# Designing a nanobody against a DUF952 protein

The target is a bacterial DUF952 domain-containing protein.

Target sequence: MLIYHVVKKCKWRLCEEGEDYEAESLHTEGFIHCSFQFQLEDVLRRYFADERKVIILHVNSFLLRSEIIVEPATNGEFYPHVYGRINRSAIIKVEERTIFFDAREF

Starting nanobody, numbered sequentially along the chain: EVQLVESGGGLVQPGGSLRLSCAASGFTLSDYYINWVRQAPGKGLEWIGRIFDDGSTRYNPSLQSLVTISRDNSKNTLYLQMNSLRAEDTATYYCARKEYFNPEKSYWGQGTTVTVSS

A model of the two together, with the target as the first chain:
């Protein structure tokens, strides 16, 4: 099953190739924020609407060495949380996505 | 205004115990997930654990045997009990409310310093 991690392009550029991936949240919350496929567009709209482009890591959950725990956010919706680094072998695609949430619709 | 104030730090001998407090104001603790995080001198942040809105807890596995998080809703106060302290537990300890759906908003206390020294 695929899970998805969204990272700002500027943050992704700072990541060393060949190193397991980690995000700041691993050190402050104990896990890396991920999404199921059906949650991805809402995550982009809610948290990344002001970015021109983002990086989306497509993570194969069967290849992850770190534990995945599905936990509720404070809104009651359940998200996959990766309690550890994401090994590069579990990242099957690095997608650059252009953000098209047009504020003029409001 | 949302505020978190840590207290209870100080000097303790190796093998000793200490209970830290985190007093919250401007919000109800039981409506949020609260994390304890520490930073040793010259080191990065290290997640200790989290208490969920329902009172359940989750811990960093490397620290799980040494720490216990609890909450007193009547005092709107969170606690971190630490036992069998070691020199490497010397750090500034913070409680933090991280916003899941607004990651640019984080509320941190000023921290309380624990020194473990023989």
């Amino acid at each position: 099953m695929l899970i998805y991690h969204v990272v700002k392009k500027c943050k992704w550029r700072l990541c060393e190739e060949g190193e397991d991936y980690e995000a700041e949240s691993l050190h402050t919350e104990g896990f890396i924020h991920c999404s199921f496929q059906f949650q991805l567009e809402d995550v982009l709209r809610r948290y990344f609407a002001d970015e021109r482009k983002v990086i989306i890591l497509h993570v194969n959950s069967f290849l992850l060495r770190s534990e995945i725990i599905v936990e509720p956010a404070t809104n009651g919706e359940f998200y996959p949380h990766v309690y550890g680094r994401i090994n590069r072998s579990a990242i099957i695609k690095v997608e650059e996505r252009t953000i098209f949430f047009d504020a003029r619709e409001f | 205004e949302v505020q978190l104030v840590e207290s209870g730090g100080g000097l303790v001998q190796p093998g000793g115990s200490l209970r830290l407090s985190c007093a919250a104001s401007g919000f109800t603790l039981s409506d949020y997930y609260i994390n304890w995080v520490r930073q040793a001198p010259g080191k990065g942040l290290e997640w200790i654990g989290r208490i969920f809105d329902d009172g359940s807890t989750r811990y960093n596995p490397s620290l799980q045997s040494l720490v216990t998080i609890s909450r007193d809703n009547s005092k709107n106060t969170l606690y971190l009990q630490m036992n069998s302290l070691r020199a490497e537990d010397t750090a500034t300890y913070y409680c933090a409310r991280k916003e899941y759906f607004n990651p640019e908003k984080s509320y941190w206390g000023q921290g309380t310093t624990v020194t473990v020294s023989s």

All structures and outcomes here are computed predictions, with no experimental check behind them.

## The CDR3 and CDR1 loops

What happens with K98G/E104R? In the binder's CDR3, K98 rests against target E29, while E104 only grazes target K8.

Result: The pair is predicted to be severely damaging compared with the starting sequence, which remains the reference, our best design so far. No reliable binding pose emerges. Glycine may strip away packing and loosen the loop, though the charge reversal could also matter.

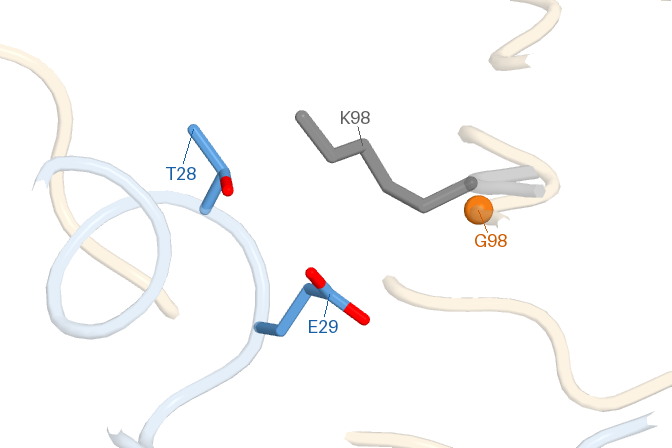
K98G beside target T28 and E29, with the old side chain in gray, the new in orange and target residues in blue. Each close-up shows one of several predicted models, with close polar atoms joined by dashes; the discussion ignores those that don't recur across predictions.

How does Y33L/F101R fare? Binder Y33, in CDR1, lies along target P72, A73 and T74 and hydrogen-bonds to the backbone of the first two. Binder F101, in CDR3, contacts target Y47 and Y79.

Result: This design is computed to be highly unfavorable and cannot be placed with confidence. Losing either aromatic ring could be responsible.

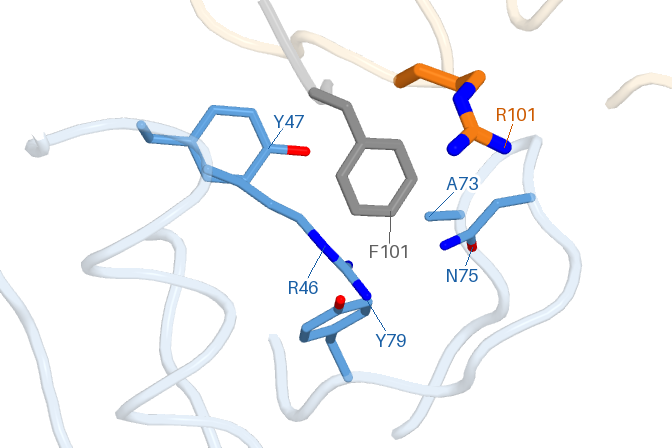
F101R overlaid on the reference pose, near target R46, Y47 and Y79.

What does Y100L do? The binder's CDR3 tyrosine sits against target H33, A73 and Y79.

Result: Leucine is predicted to be damaging, and the pose becomes uncertain. A short, branched side chain probably cannot cover the surface that a flat ring does.

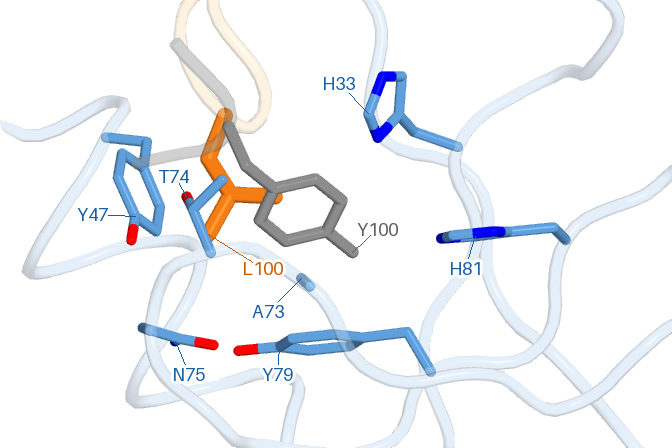
Y100L among target residues including H33, A73 and Y79.

And D31N, at a CDR1 position that only brushes target T74?

Result: The edit is computed to be unfavorable, with no dependable pose. It removes a negative charge, but so faint a contact does not explain the loss.

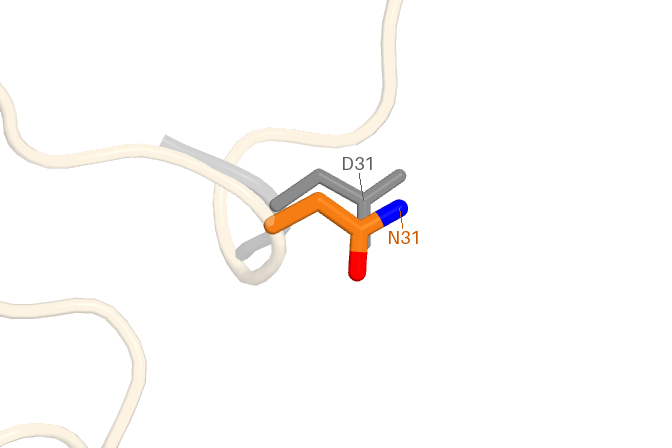
D31N, with no target residue close enough to be drawn.

What about Y100W, which enlarges the ring facing target H33, A73 and Y79?

Result: Tryptophan is predicted to be damaging and leaves the complex ill-defined. Since leucine also falls short, the site may prefer tyrosine's particular size or its hydroxyl.

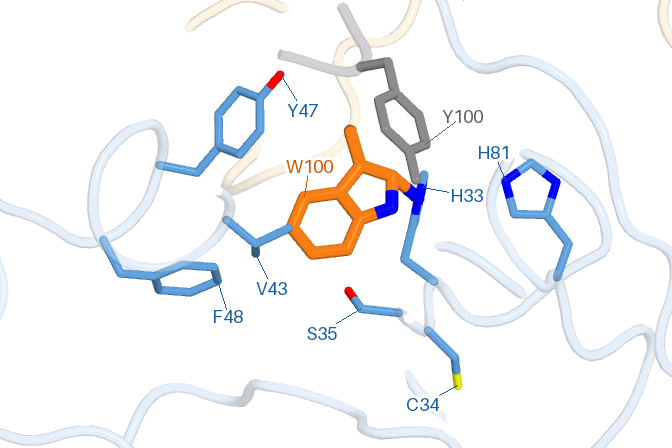
Y100W with target H33, V43, Y47 and F48 nearby.

How does N35S/F101Y compare? Binder N35, in CDR1, skims target T28 and E29, and binder F101 meets target Y47 and Y79.

Result: Together the edits are computed to be strongly unfavorable, and no trustworthy pose appears. Serine might leave a gap, or the added hydroxyl might fit poorly; this design cannot separate the two.

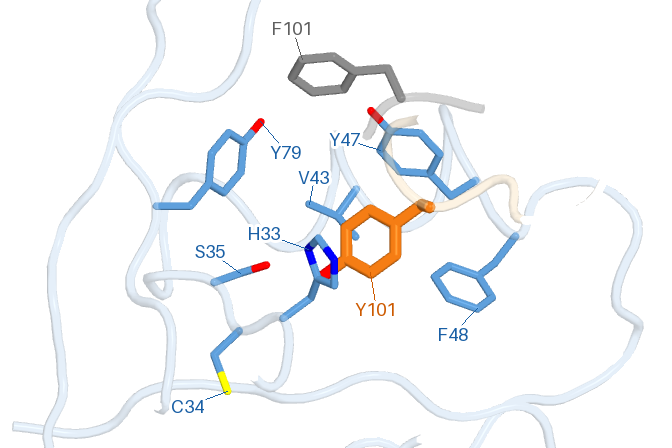
F101Y superimposed on the reference pose, near target Y47, F48 and Y79.

What comes of D53N/K98L? Binder D53, in CDR2, has no lasting contact with the target, while K98 lies against target E29.

Result: The pair is predicted to be advantageous and becomes the reference. N53 still makes no steady contact, but L98 touches target T28 as well as E29. Binder Y100 loses contact with target A73 and Y79, and binder F101 with Y79. Leucine plausibly suits the threonine methyl and the glutamate's carbon stem, although D53N may contribute.

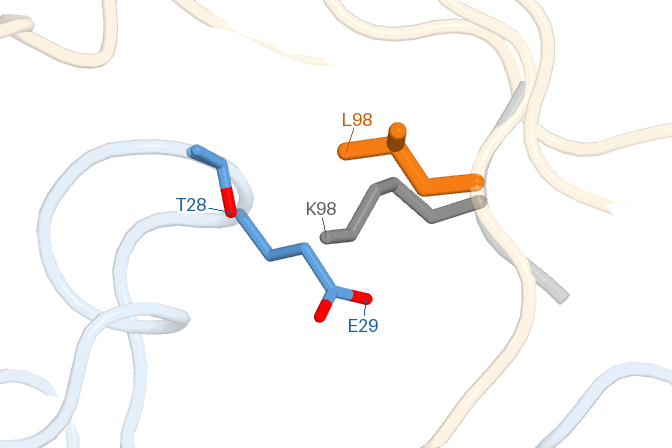
K98L next to target T28 and E29.

## CDR2 and the middle of CDR3

What is the effect of R58F? In the new reference, this CDR2 arginine forms a salt bridge with target E67 and leans on target I69 and Y83.

Result: The swap is computed to be very unfavorable, without a credible pose. Phenylalanine offers a nonpolar surface but cannot pair with a glutamate, which may be the main cost.

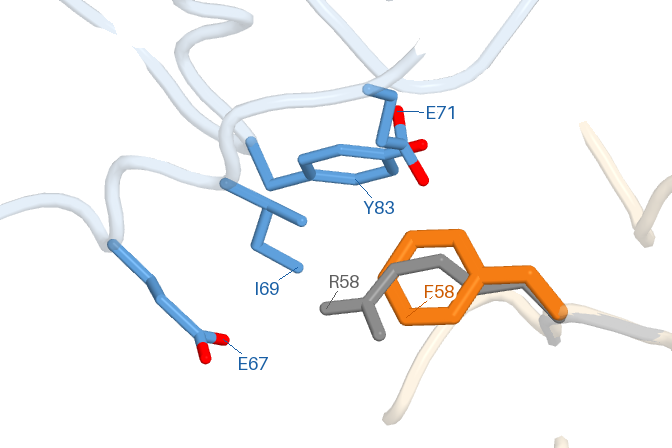
R58F laid onto the reference pose, with target E67, I69, E71 and Y83.

How about R58I/F101W? It replaces the same arginine along with binder F101, which now touches target H33, Y47 and F48.

Result: This combination is predicted to be damaging. I58 retains only the contact with target Y83. W101 meets target V43, Y47 and Y79, and binder E99 gains a hydrogen bond to target T74. These additions apparently do not make up for what is lost, including the salt bridge.

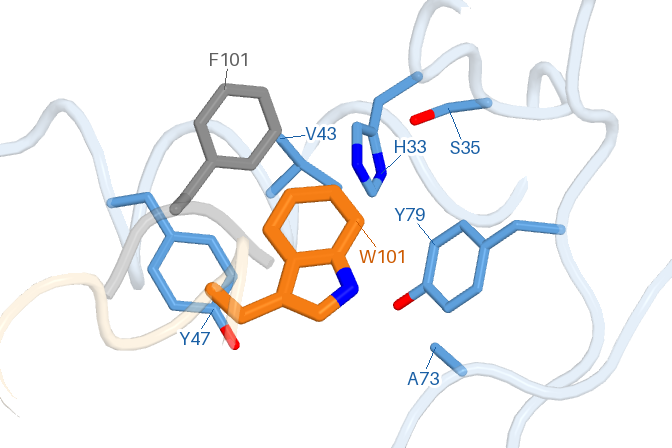
F101W near target V43, Y47 and Y79, with the old binder laid onto the new pose.

What if F101H alone changes the ring beside target H33, Y47 and F48?

Result: Histidine is computed to be favorable and joins the reference. It keeps target Y47 and F48 and trades target H33 for K8. A compact, polar ring may suit this border between aromatic and charged residues.

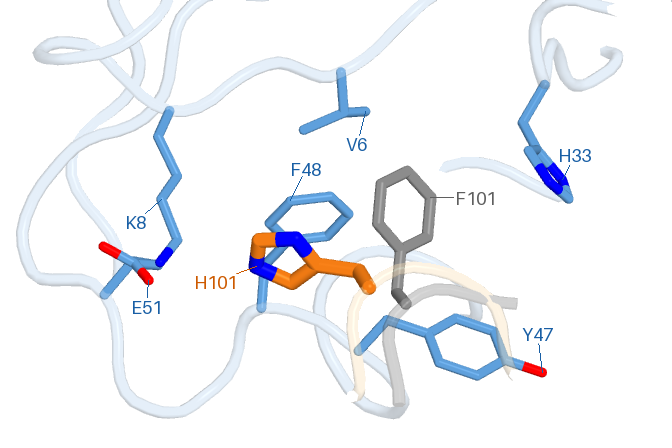
F101H among target K8, H33, Y47 and F48.

Where does L98S/H101I lead? Binder L98 covers target T28 and E29, and H101 touches target K8, Y47 and F48.

Result: The design is predicted to be heavily damaging. S98 reaches only target E29, while I101 sits against target H33, V43 and Y47. The lost packing on T28, the missing ring at binder position 101, or both could account for it.

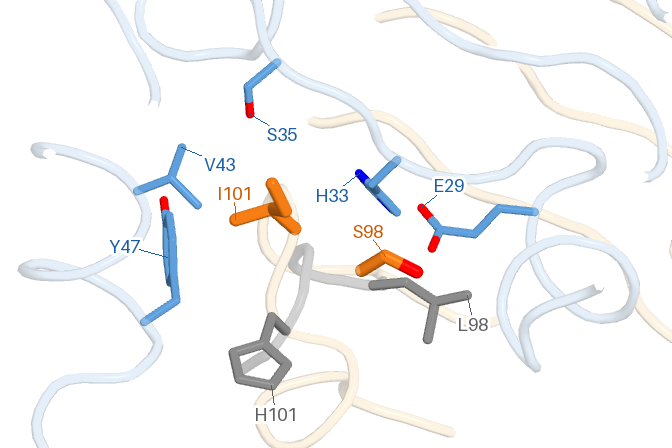
L98S/H101I near target E29, H33, V43 and Y47, with the old binder overlaid on the new pose.

## Contacts across the three loops

What does Y32N change, given that this CDR1 tyrosine makes only glancing contact with target T74?

Result: The edit is predicted to be tolerated, with no clear gain or loss, and is not carried forward. N32 has no steady contact, and binder Y100 picks up a hydrogen bond to the backbone of target V6. Position 32 seems peripheral.

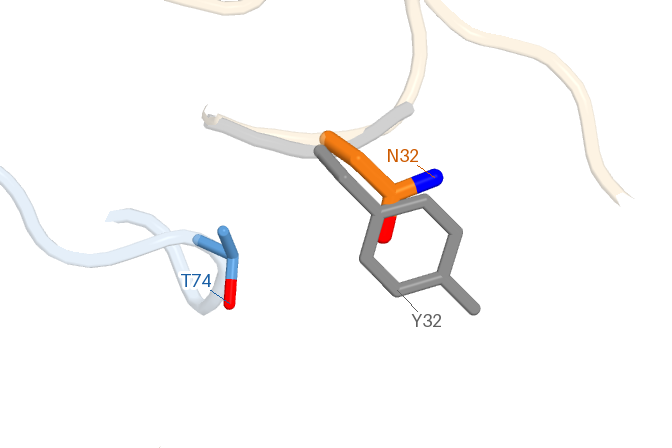
Y32N beside target T74.

How does L98R/H101Y perform? It puts a positive charge where leucine meets target T28 and E29, and a larger ring where histidine meets target K8, Y47 and F48.

Result: The pair is computed to be unfavorable. R98 hydrogen-bonds to target T28 and forms a salt bridge with E29. Y101 bonds to the backbone of target H33 and contacts H33, V43, Y47 and F48. Binder Y100 gains target A73, Y79 and a hydrogen bond to H81, but binder Y33 loses its bond to A73. The contacts alone do not explain the decline; perhaps burying polar groups costs more than the new bonds return.

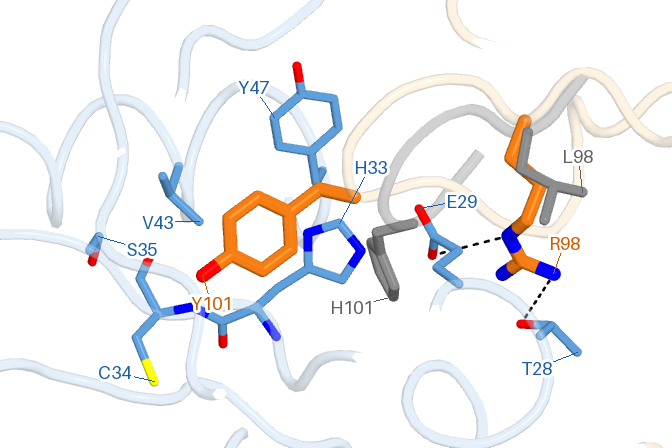
L98R/H101Y near target T28, E29, H33 and Y47, with the old binder superimposed on the new pose.

What follows from Y33F/R58V? Binder Y33 bonds to the backbone of target P72 and A73, while R58 pairs with target E67 and lies against I69 and Y83.

Result: These edits are predicted to be severely damaging, and the binder's placement is unresolved. Each removes a polar group used at the interface, so either may be to blame.

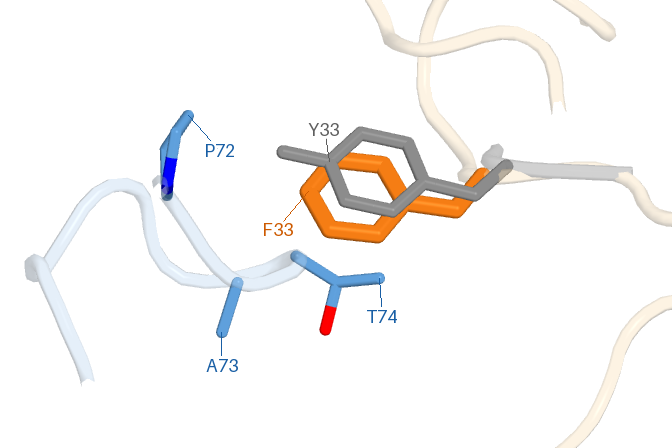
Y33F alongside target P72, A73 and T74.

And R58I on its own, at the contact with target E67, I69 and Y83?

Result: Isoleucine is computed to be strongly unfavorable, yielding no reliable pose. Along with R58F, this suggests that nonpolar bulk cannot replace arginine's reach and charge.

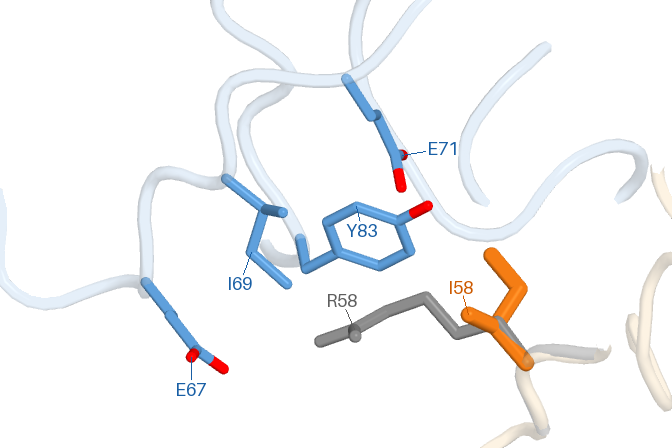
R58I placed on the reference pose, near target E67, I69, E71 and Y83.

What happens with N35Q/F52K? Binder N35 now rests on target E29, and F52, in CDR2, on target E71.

Result: The design is predicted to be highly damaging, with no convincing pose. The longer glutamine may crowd its site, or lysine may be a poor substitute for a flat ring, even beside a glutamate.

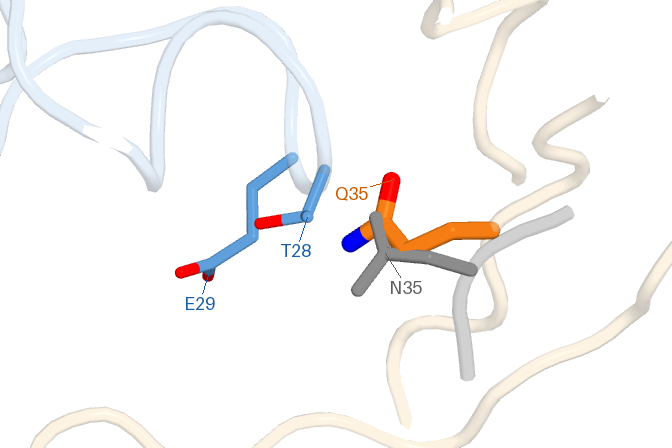
N35Q next to target T28 and E29.

How does Y33H fare? The binder's tyrosine lines target P72, A73 and T74, with hydrogen bonds to the P72 and A73 backbone.

Result: This edit is computed to be favorable and enters the reference. The histidine keeps the bond to P72 and touches A73 and T74, while binder R58 gains contact with target E71. A smaller ring that still donates a hydrogen bond may fit this stretch more comfortably.

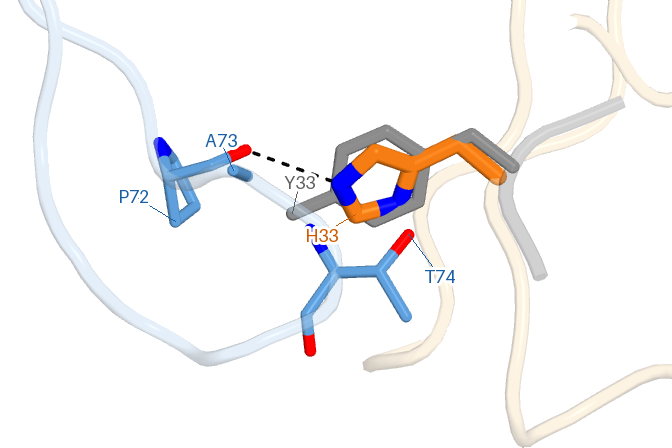
Y33H against target P72, A73 and T74.

What about R50K? This CDR2 arginine forms a salt bridge with target E71, lies against target F31, and hydrogen-bonds to target Y83 and the E29 backbone.

Result: Lysine is predicted to be very damaging. It preserves the E71 and Y83 interactions but loses E29 and F31. Binder H33, N35 and R58 also lose their packing against target A73, E29 and E71, respectively. Arginine's broad, flat tip probably ties this region together in a way that charge alone cannot.

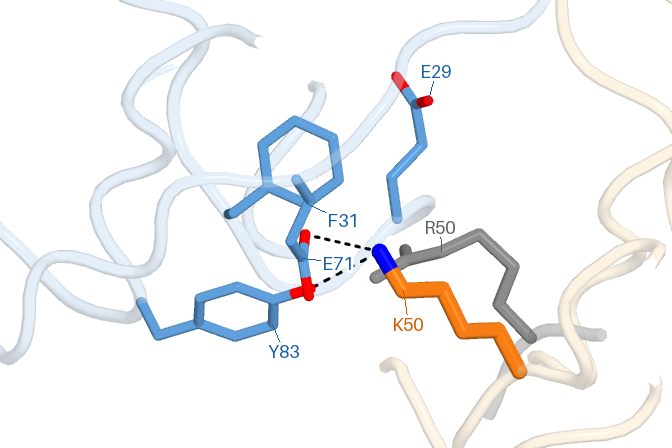
R50K surrounded by target E29, F31, E71 and Y83.

## The whole interface

The best design carries Y33H/D53N/K98L/F101H and is computed to be far more favorable than the start, with a confidently modelled interface.

Its sequence: EVQLVESGGGLVQPGGSLRLSCAASGFTLSDYHINWVRQAPGKGLEWIGRIFNDGSTRYNPSLQSLVTISRDNSKNTLYLQMNSLRAEDTATYYCARLEYHNPEKSYWGQGTTVTVSS

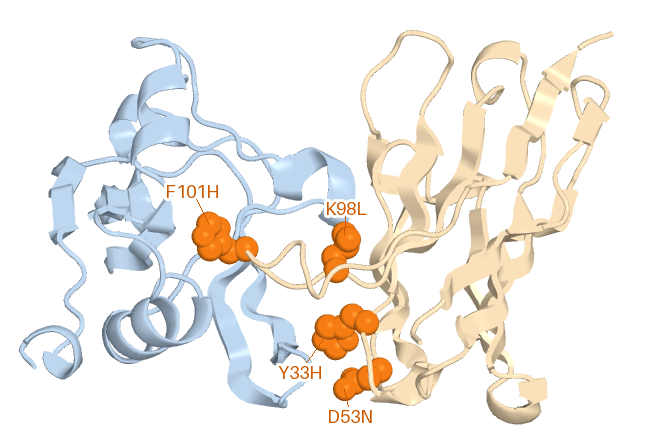
The final complex, with the target in pale blue, the binder in pale orange and side chains that differ from the start as orange spheres.

The predictions favor a binder that encloses target T28 and E29. Framework residues V37, W47 and W108, never varied here, gather around T28, and W47 also bonds to the target backbone. Binder N35 and L98 complete the patch, though leucine's apparent advantage rests on paired edits.

Around target E71 and Y83, they favor arginine at binder positions 50 and 58, with F52 alongside. Against target P72 to T74, binder position 33 does best with histidine, a small ring that can hydrogen-bond. Near target Y47 and F48, the preferred binder residues are Y100 and H101.

The predictions argue against lysine at binder position 50, nonpolar replacements at 58, leucine or tryptophan at 100, and asparagine at 31. They also caution against judging by contacts alone, since a design can gain a salt bridge and hydrogen bonds and still be computed to be less favorable.